# Mutating a nanobody against a putative quinol monooxygenase

The nanobody covered a surface of helices, strands and a loop on its target, a putative quinol monooxygenase from Thermodesulfobacteriota. This surface combined hydrophobic side chains with several acidic ones.

Target sequence: MNNNLVFTVQFDIKPEYISIFEKSLLHILNNMSAEDTFVSCYLDKNLSNETRYILYEIWNEPSVEAFIENQGSKEYRTEFNENIDNWTSSEKKVTMLAPVQEWHK

Starting nanobody: EVQLVESGGGQVETGGSLRLSCQASGSTYLIQSVAWFRQRPGKEREFVATIDKLLNYTTYGSSVKGRFTISRDNAKSTVYLQMNSLKPEDTAVYYCYAKLKKGESWGQGTQVTVSS

The predicted pose of the binder on its target:
């Protein structure tokens, strides 16, 4: 398989901030998709709880530490990072994953 | 500008526990990660633990791994260091450190003394 870095991020967003959250997040996601080490990202909303968002991210970075160093300071993340704590109803949840297998049509 | 204030230090017997707090104020949005360092008597300042803001990823120094836990409470702008199974070798001044987008900030330190 591969040694890509794989993780999910779960956000729980206060209802009154959903629109600005989505706009700010999409700004990040659109820019990050052009990074050399970006592989893929899925952004999904929980069907039963429309204030809950889940990202599934795959990056060609050799480690978590490398990802944080290379991507964490990107200018396009600044406004989101400055405001996200005000928009969330609870602490974001990050889950690091190890690839096992994948299938594609 | 970011200010860091540590609290929770004190004296405890071997095998005991303490929880240190680091409260951040000012332009806290500049913080990229928060770490704890310590300076044992006669030694250089050494890394203890860190937590980053992007992924909440934690890393520990080898001498404290398994015994210390770093965590964050965003609502309080506070980072904690839970220190369990304390040993006399853990006696040190513990410093809170924040890596900023540019630059850094240090707290003034809090003394932890572990008696045998």
């Amino acid at each position: 398989m591969n040694n890509n870095l794989v993780f999910t991020v779960q956000f729980d967003i206060k209802p009154e901030y959903i629109s600005i959250f989505e706009k700010s997040l999409l700004h990040i996601l659109n820019n990050m998709s052009a990074e050399d080490t970006f592989v893929s990202c899925y952004l999904d909303k929980n069907l039963s709880n429309e204030t809950r968002y889940i990202l599934y991210e795959i990056w060609n970075e050799p480690s978590v530490e490398a990802f944080i160093e290379n991507q964490g300071s990107k200018e396009y993340r600044t406004e989101f990072n400055e405001n996200i704590d005000n928009w969330t109803s609870s602490e974001k949840k990050v889950t690091m994953l190890a690839p096992v297998q994948e299938w594609h049509k | 500008e970011v200010q860091l204030v540590e609290s929770g230090g004190g004296q405890v017997e071997t095998g005991g526990s303490l929880r240190l707090s680091c409260q951040a104020s000012g332009s806290t949005y500049l913080i990229q990660s928060v770490a704890w360092f310590r300076q044992r008597p006669g030694k250089e300042r050494e890394f203890v633990a860190t937590i980053d803001k992007l992924l909440n990823y934690t890393t520990y120094g080898s001498s404290v791994k398994g015994r210390f836990t770093i965590s964050r409470d965003n609502a309080k702008s506070t980072v904690y260091l839970q220190m369990n199974s304390l040993k006399p070798e853990d006696t040190a001044v513990y410093y809170c450190y924040a890596k900023l987008k540019k630059g850094e900030s240090w707290g003034q330190g809090t003394q932890v003394t572990v008696s045998s």

All structures and binding changes came from a predictive model, and none was measured experimentally. Numbering runs sequentially along each chain, without an antibody scheme. Each round mutated the working design, the best binder so far, and was compared with it.

## Round 1: L55H

The binder's Leu55, in CDR2, lay against target Phe7, Phe67, Ile68 and Val94. L55H ranked far worse and was dropped. The model could not place the variant confidently, probably because a polar ring suited this hydrophobic patch poorly.

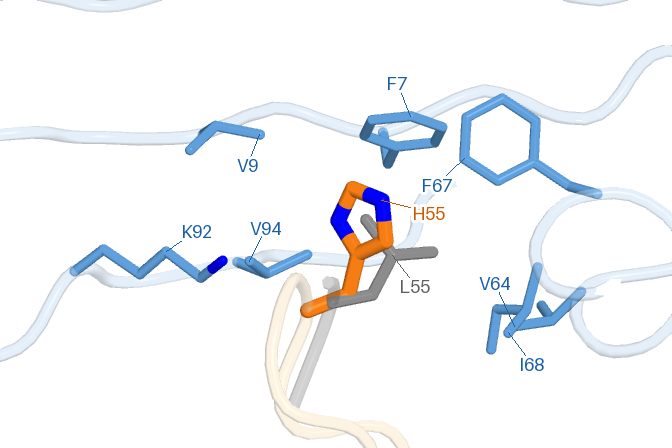
L55H, overlaid on the earlier pose, with the old side chain gray, the new one orange and target residues, including Phe7, Phe67 and Val94, blue. These views use one predicted model apiece and draw its polar contacts as dashes; the discussion ignores those that don't recur across predictions.

## Round 2: K99N+K101D

In CDR3, the binder's Lys99 and Lys101 formed salt bridges with target Glu69 and Glu75, respectively. K99N+K101D was predicted to be neutral and was not kept. Neither replacement held a stable contact, suggesting that these bridges had contributed little.

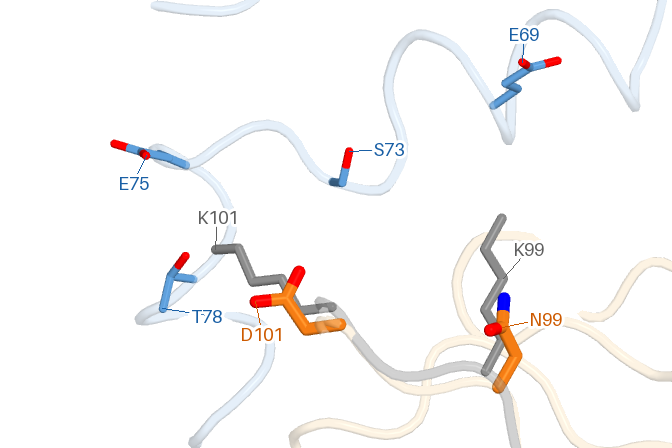
K99N+K101D with target Glu69, Ser73, Glu75 and Thr78.

## Round 3: Y29R+Y57H

The binder's Tyr29 (CDR1) rested on target Glu82, and its Tyr57 (CDR2) on target Val64. Y29R+Y57H ranked better and became the working design.

Arg29 stayed against Glu82, while His57 touched target Val64, Glu65 and Ile68 and hydrogen-bonded to Glu65. The binder also gained a hydrogen bond from Gln32 to target Ser73 and a salt bridge from Lys53 to target Asp85. These polar contacts may have helped, though neither mutation was tested alone.

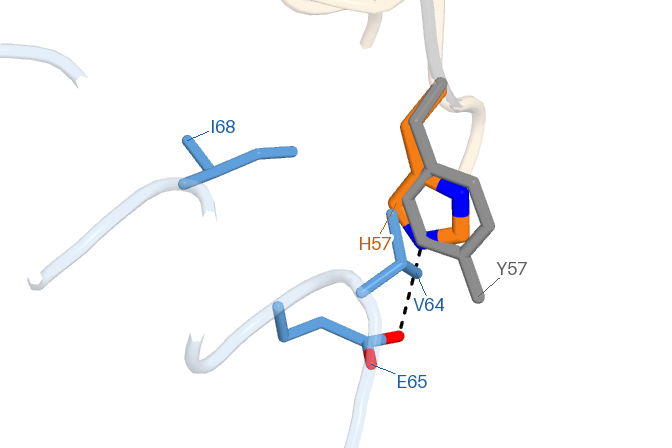
Y57H with target Val64, Glu65 and Ile68.

## Round 4: K53W+K101I

Besides bridging to target Asp85, the binder's Lys53 hydrogen-bonded to the backbones of target Asn81 and Lys92. Its Lys101 now bonded to target Thr78. K53W+K101I was predicted to be strongly deleterious and was rejected. No reliable pose emerged. Lost charge pairing at position 53 was a plausible cause, but both lysines had changed.

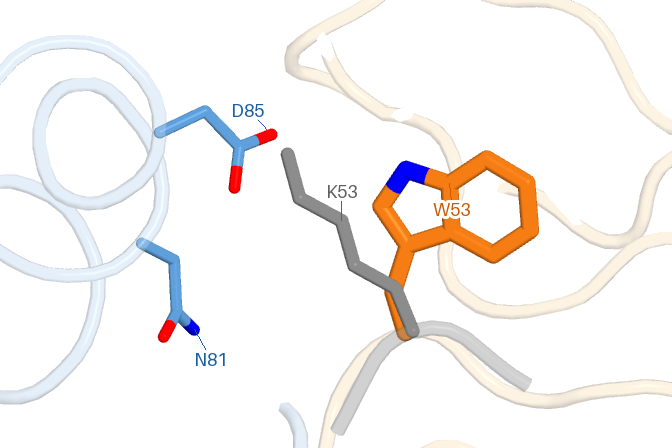
K53W with target Asn81 and Asp85.

## Round 5: L55K

L55K replaced the binder leucine that sat against target Phe7, Phe67 and Val94. The variant was far inferior by the score and was discarded. Its placement was uncertain, consistent with the cost of burying a charge among nonpolar groups.

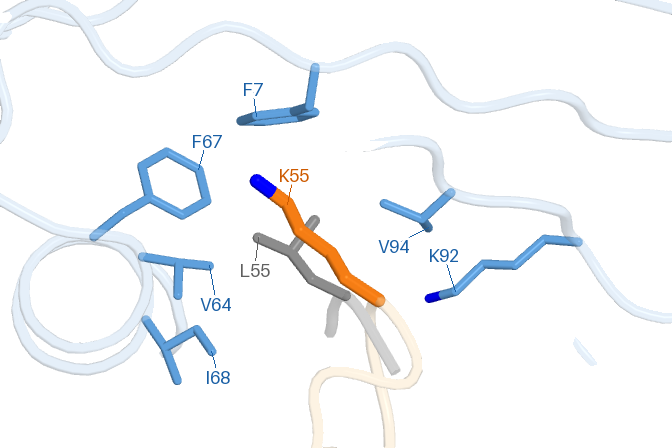
L55K, overlaid on the earlier pose, with target Phe7, Phe67 and Val94.

## Round 6: R29N+K101R

The binder's Arg29 contacted target Glu82, and its Lys101 bonded to target Thr78. R29N+K101R outperformed the working design in silico and replaced it.

Asn29 hydrogen-bonded to the Glu82 backbone, while Arg101 lay along Thr78 and formed a salt bridge with Glu82. The binder's Gln32 lost its bond to target Ser73. Engaging both the backbone and the charge of one glutamate may explain the pair's advantage.

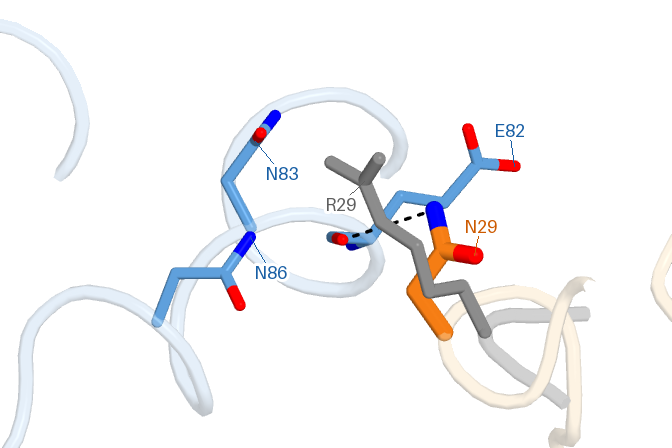
R29N with target Glu82, Asn83 and Asn86.

## Round 7: L55I

L55I exchanged the binder's Leu55, still against target Phe7, Phe67 and Val94, for its isomer. It ranked far worse and was not retained. The model found no convincing pose. Isoleucine is similarly hydrophobic but branches nearer the backbone, so shape apparently mattered here too.

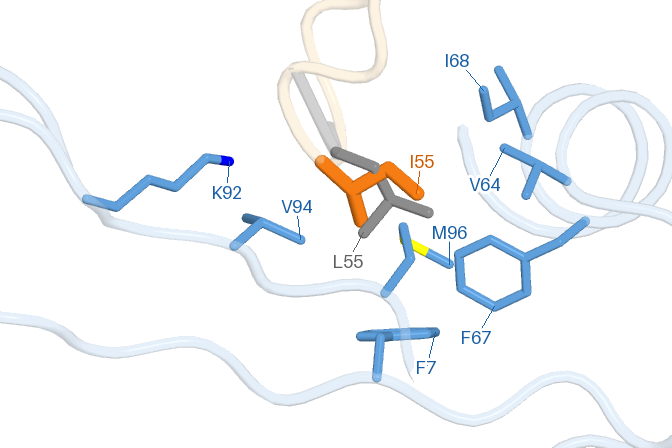
L55I with target Phe7, Phe67, Val94 and Met96.

## Round 8: L54V+L55V

The binder's Leu54 touched target Phe67 and Ile68 and made a backbone hydrogen bond to target Lys92, while Leu55 occupied its usual patch. L54V+L55V was predicted to be very harmful and was dropped. The complex could not be modelled confidently, perhaps because the shorter, β-branched valines filled the surface poorly.

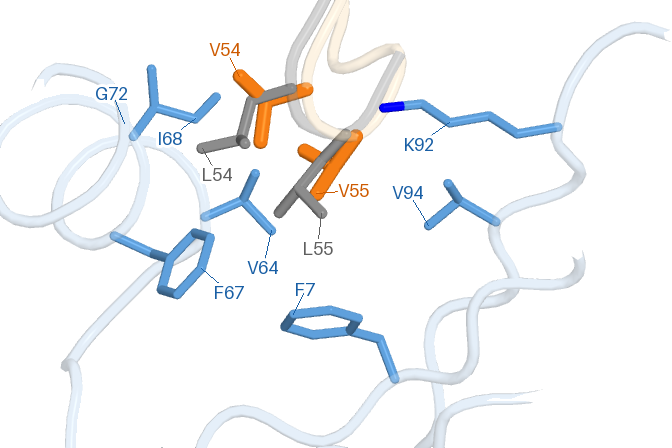
L54V+L55V with target Phe7, Phe67, Ile68 and Val94.

## Round 9: L54E+N56Q

L54E+N56Q altered the binder's Leu54, on target Phe67 and Ile68, and Asn56, which only grazed target Lys92 and Val94. The pair underperformed severely in silico and was rejected.

Glu54 formed a salt bridge with target Arg77, and Gln56 bonded to the Lys92 backbone and touched Val94. In the binder's framework, Asn74 lost a backbone bond to target Glu91, and Asp73 no longer lay near that like charge. The new polar contacts apparently could not replace the leucine's packing.

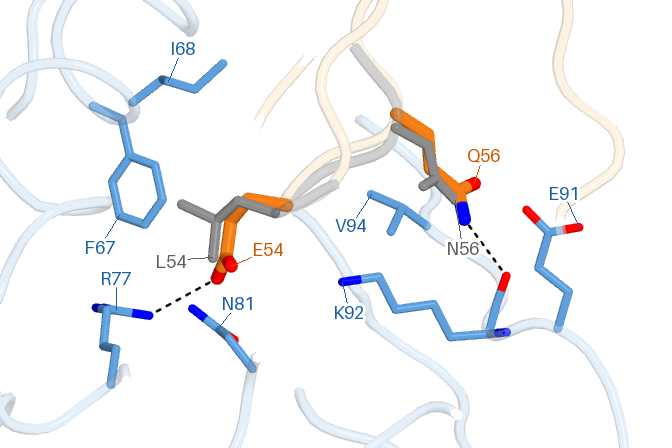
L54E+N56Q with target Phe67, Arg77, Lys92 and Val94.

## Round 10: D52F

The binder's Asp52, in CDR2, sat against target Ile68. D52F was predicted to be beneficial and entered the working design.

Phe52 also contacted Ile68, probably a better partner for a ring than for a carboxylate. The binder's Lys53 regained a bond to the target Asn81 backbone and its Asn56 gained one to target Lys92, while its Leu54 lost the backbone bond to Lys92.

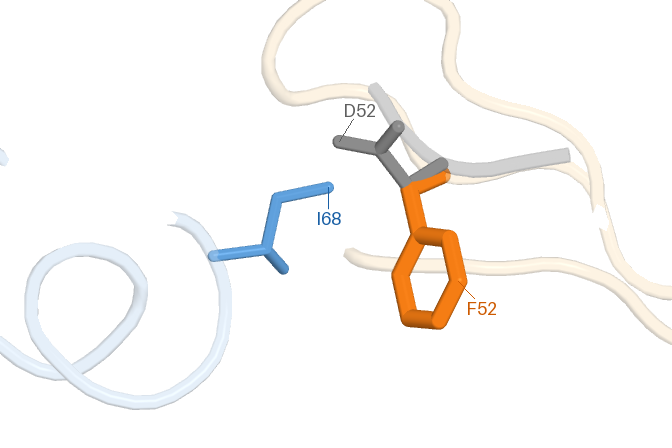
D52F with target Ile68.

## Round 11: L54T+R101Y

The binder's Leu54 now touched target Phe67, Ile68 and Gln71, and its Arg101 engaged target Thr78 and Glu82. L54T+R101Y ranked worse and was set aside. Thr54 no longer reached Gln71, and Tyr101 only brushed Glu82. Reduced packing, the missing salt bridge or both could have been responsible.

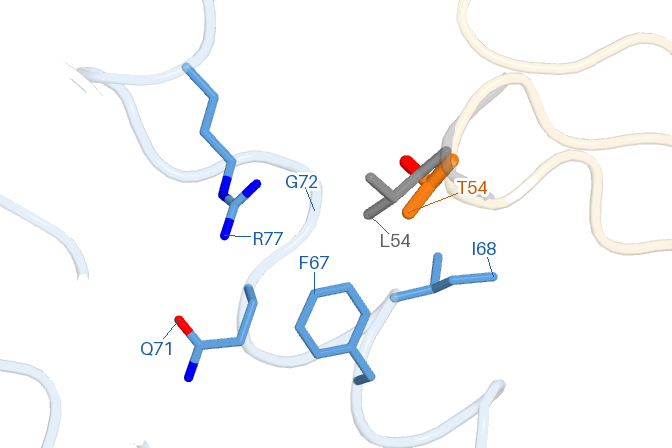
L54T with target Phe67, Ile68 and Gln71.

## Round 12: L55I+N56S

The binder's Leu55 met target Phe7, Phe67 and Val94, while its Asn56 hydrogen-bonded to target Lys92, including its backbone. L55I+N56S was far inferior by the score and was discarded. No dependable pose resulted. L55I alone had done likewise, so the serine's effect remained unclear.

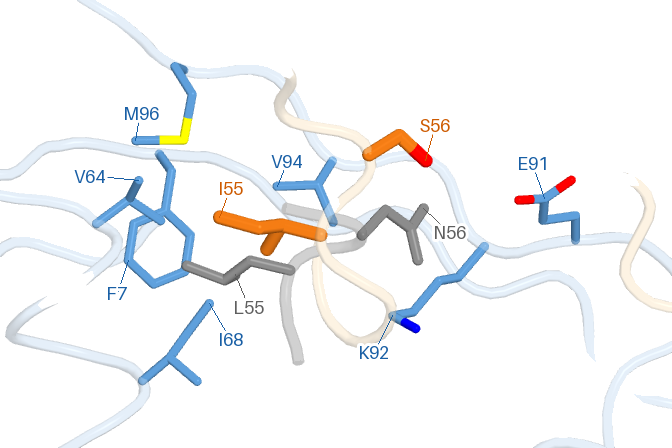
L55I+N56S with target Phe7, Lys92 and Val94.

## Round 13: F52I+L54I

The binder's Phe52 and Leu54 shared target Ile68, and Leu54 also reached target Phe67 and Gln71. F52I+L54I was predicted to be highly deleterious and was dropped.

Both isoleucines touched Ile68, but Ile54 traded Phe67 and Gln71 for target Gly72. Target Asp85 gained a salt bridge with the binder's Arg72 and contact with its Asn74. Losing Phe67 may have mattered, although the mutations were not separated.

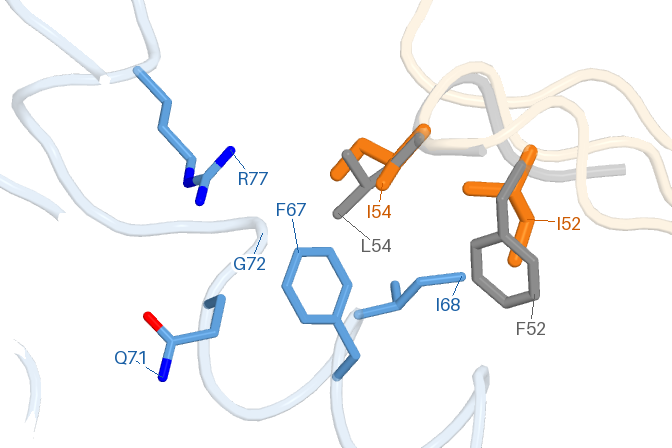
F52I+L54I with target Phe67, Ile68, Gln71 and Gly72.

## Round 14: L54I+L55Q

L54I+L55Q replaced both binder leucines, which together covered target Phe7, Phe67, Ile68, Gln71 and Val94. The variant ranked far worse and was rejected. Its pose was unresolved, plausibly because altered branching and a polar amide disrupted the hydrophobic fit.

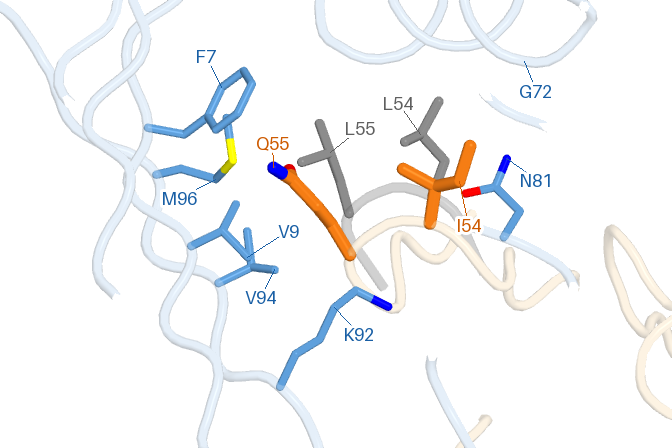
L54I+L55Q, overlaid on the earlier pose, with target Phe7, Val9, Gly72 and Val94.

## Round 15: L54F

L54F enlarged the binder side chain that met target Phe67, Ile68 and Gln71. It underperformed in silico and was not adopted. Phe54 kept Phe67 and Ile68, lost Gln71 and reached target Gly72 and Arg77. The broader contact brought no predicted benefit, suggesting that fit mattered more than bulk.

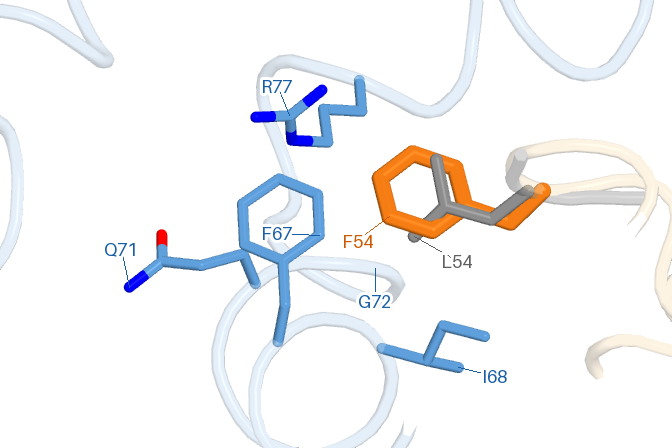
L54F with target Phe67, Ile68, Gln71, Gly72 and Arg77.

## Round 16: N56H+R101A

The binder's Asn56 bonded to target Lys92, and its Arg101 lay on target Thr78 and paired with target Glu82. N56H+R101A was predicted to be harmful and was dropped. His56 still touched Lys92 but hydrogen-bonded to target Glu91 instead, and Ala101 made no lasting contact. The new bond seemingly did not offset the lost interactions.

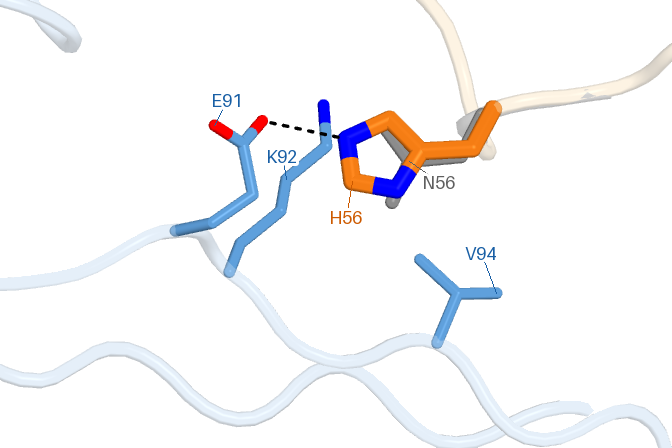
N56H with target Glu91, Lys92 and Val94.

## Round 17: N56G+H57L

N56G+H57L changed the binder's Asn56, bonded to target Lys92, and His57, bonded to target Glu65 beside Val64 and Ile68. The pair ranked far worse and was discarded. The model gave no trustworthy placement. Neither replacement offered side-chain hydrogen bonds, and glycine may also have loosened CDR2.

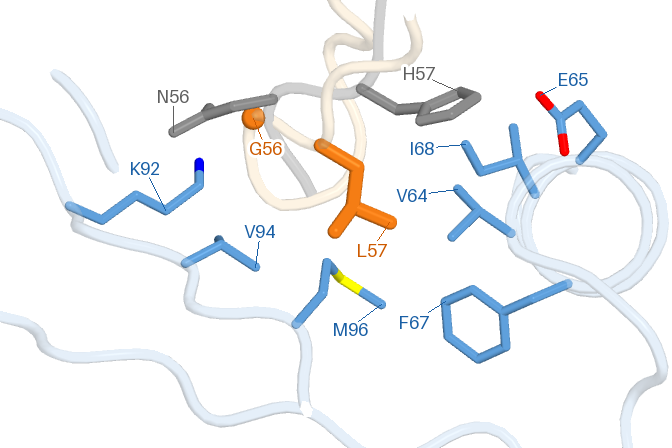
N56G+H57L with target Val64, Glu65, Ile68 and Lys92.

## Round 18: F52W

F52W enlarged the binder ring resting on target Ile68. It was predicted to be neutral, so Phe52 stayed. Trp52 likewise touched only Ile68, suggesting that the extra bulk was tolerated but added little.

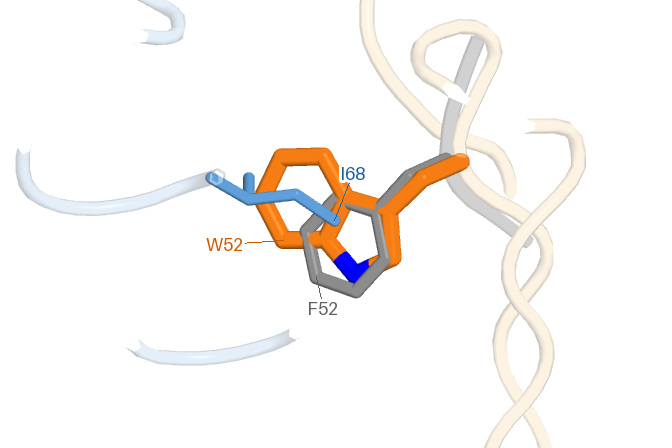
F52W with target Ile68.

## Round 19: L30H

The binder's Leu30, in CDR1, lay against target Glu82. L30H ranked about the same and was not kept. His30 preserved that contact, and the binder's Asn29 also settled against Glu82. This position apparently did not require a hydrophobic residue.

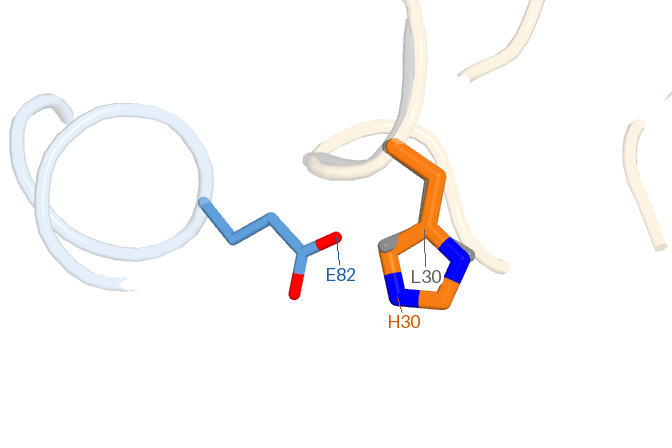
L30H with target Glu82.

## The resulting design

The best design came from round 10 and carried Y29N+D52F+Y57H+K101R relative to the start. It ranked far better than the starting nanobody, and its interface was predicted with confidence.

Final sequence: EVQLVESGGGQVETGGSLRLSCQASGSTNLIQSVAWFRQRPGKEREFVATIFKLLNHTTYGSSVKGRFTISRDNAKSTVYLQMNSLKPEDTAVYYCYAKLRKGESWGQGTQVTVSS

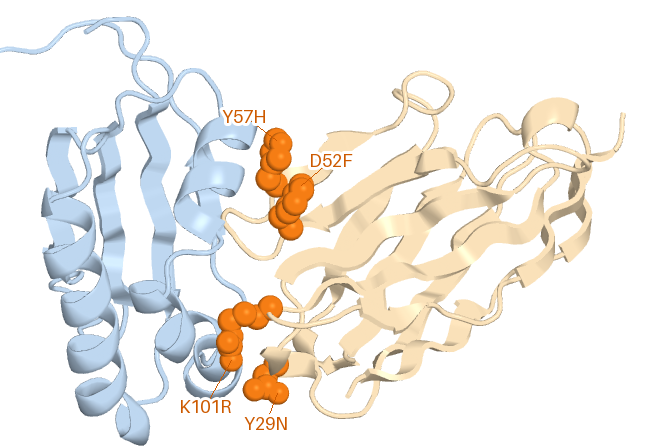
The final complex, with the target pale blue, the binder pale orange and side chains differing from the start as orange spheres.

## What the predictions favor

CDR2 carried most of the modelled interface. The predictions favored binder Leu55 against target Phe7, Phe67 and Val94, and binder Leu54 against target Phe67, Ile68 and Gln71. Every variant altering either leucine ranked lower, although many carried a second mutation. At binder position 52, an aromatic ring suited target Ile68, with phenylalanine and tryptophan roughly equivalent.

Around this core, the favored side chains were polar: binder Lys53 pairing with target Asp85, binder Asn56 and His57 bonding to target Lys92 and Glu65, and binder Asn29 and Arg101 sharing target Glu82. These preferences were less certain because they came from paired mutations. Binder position 30 tolerated histidine, and the original CDR3 salt bridges appeared dispensable.

The predictions argued against polar, charged or β-branched residues at binder positions 54 and 55, extra bulk at 54, and removing the surrounding polar contacts.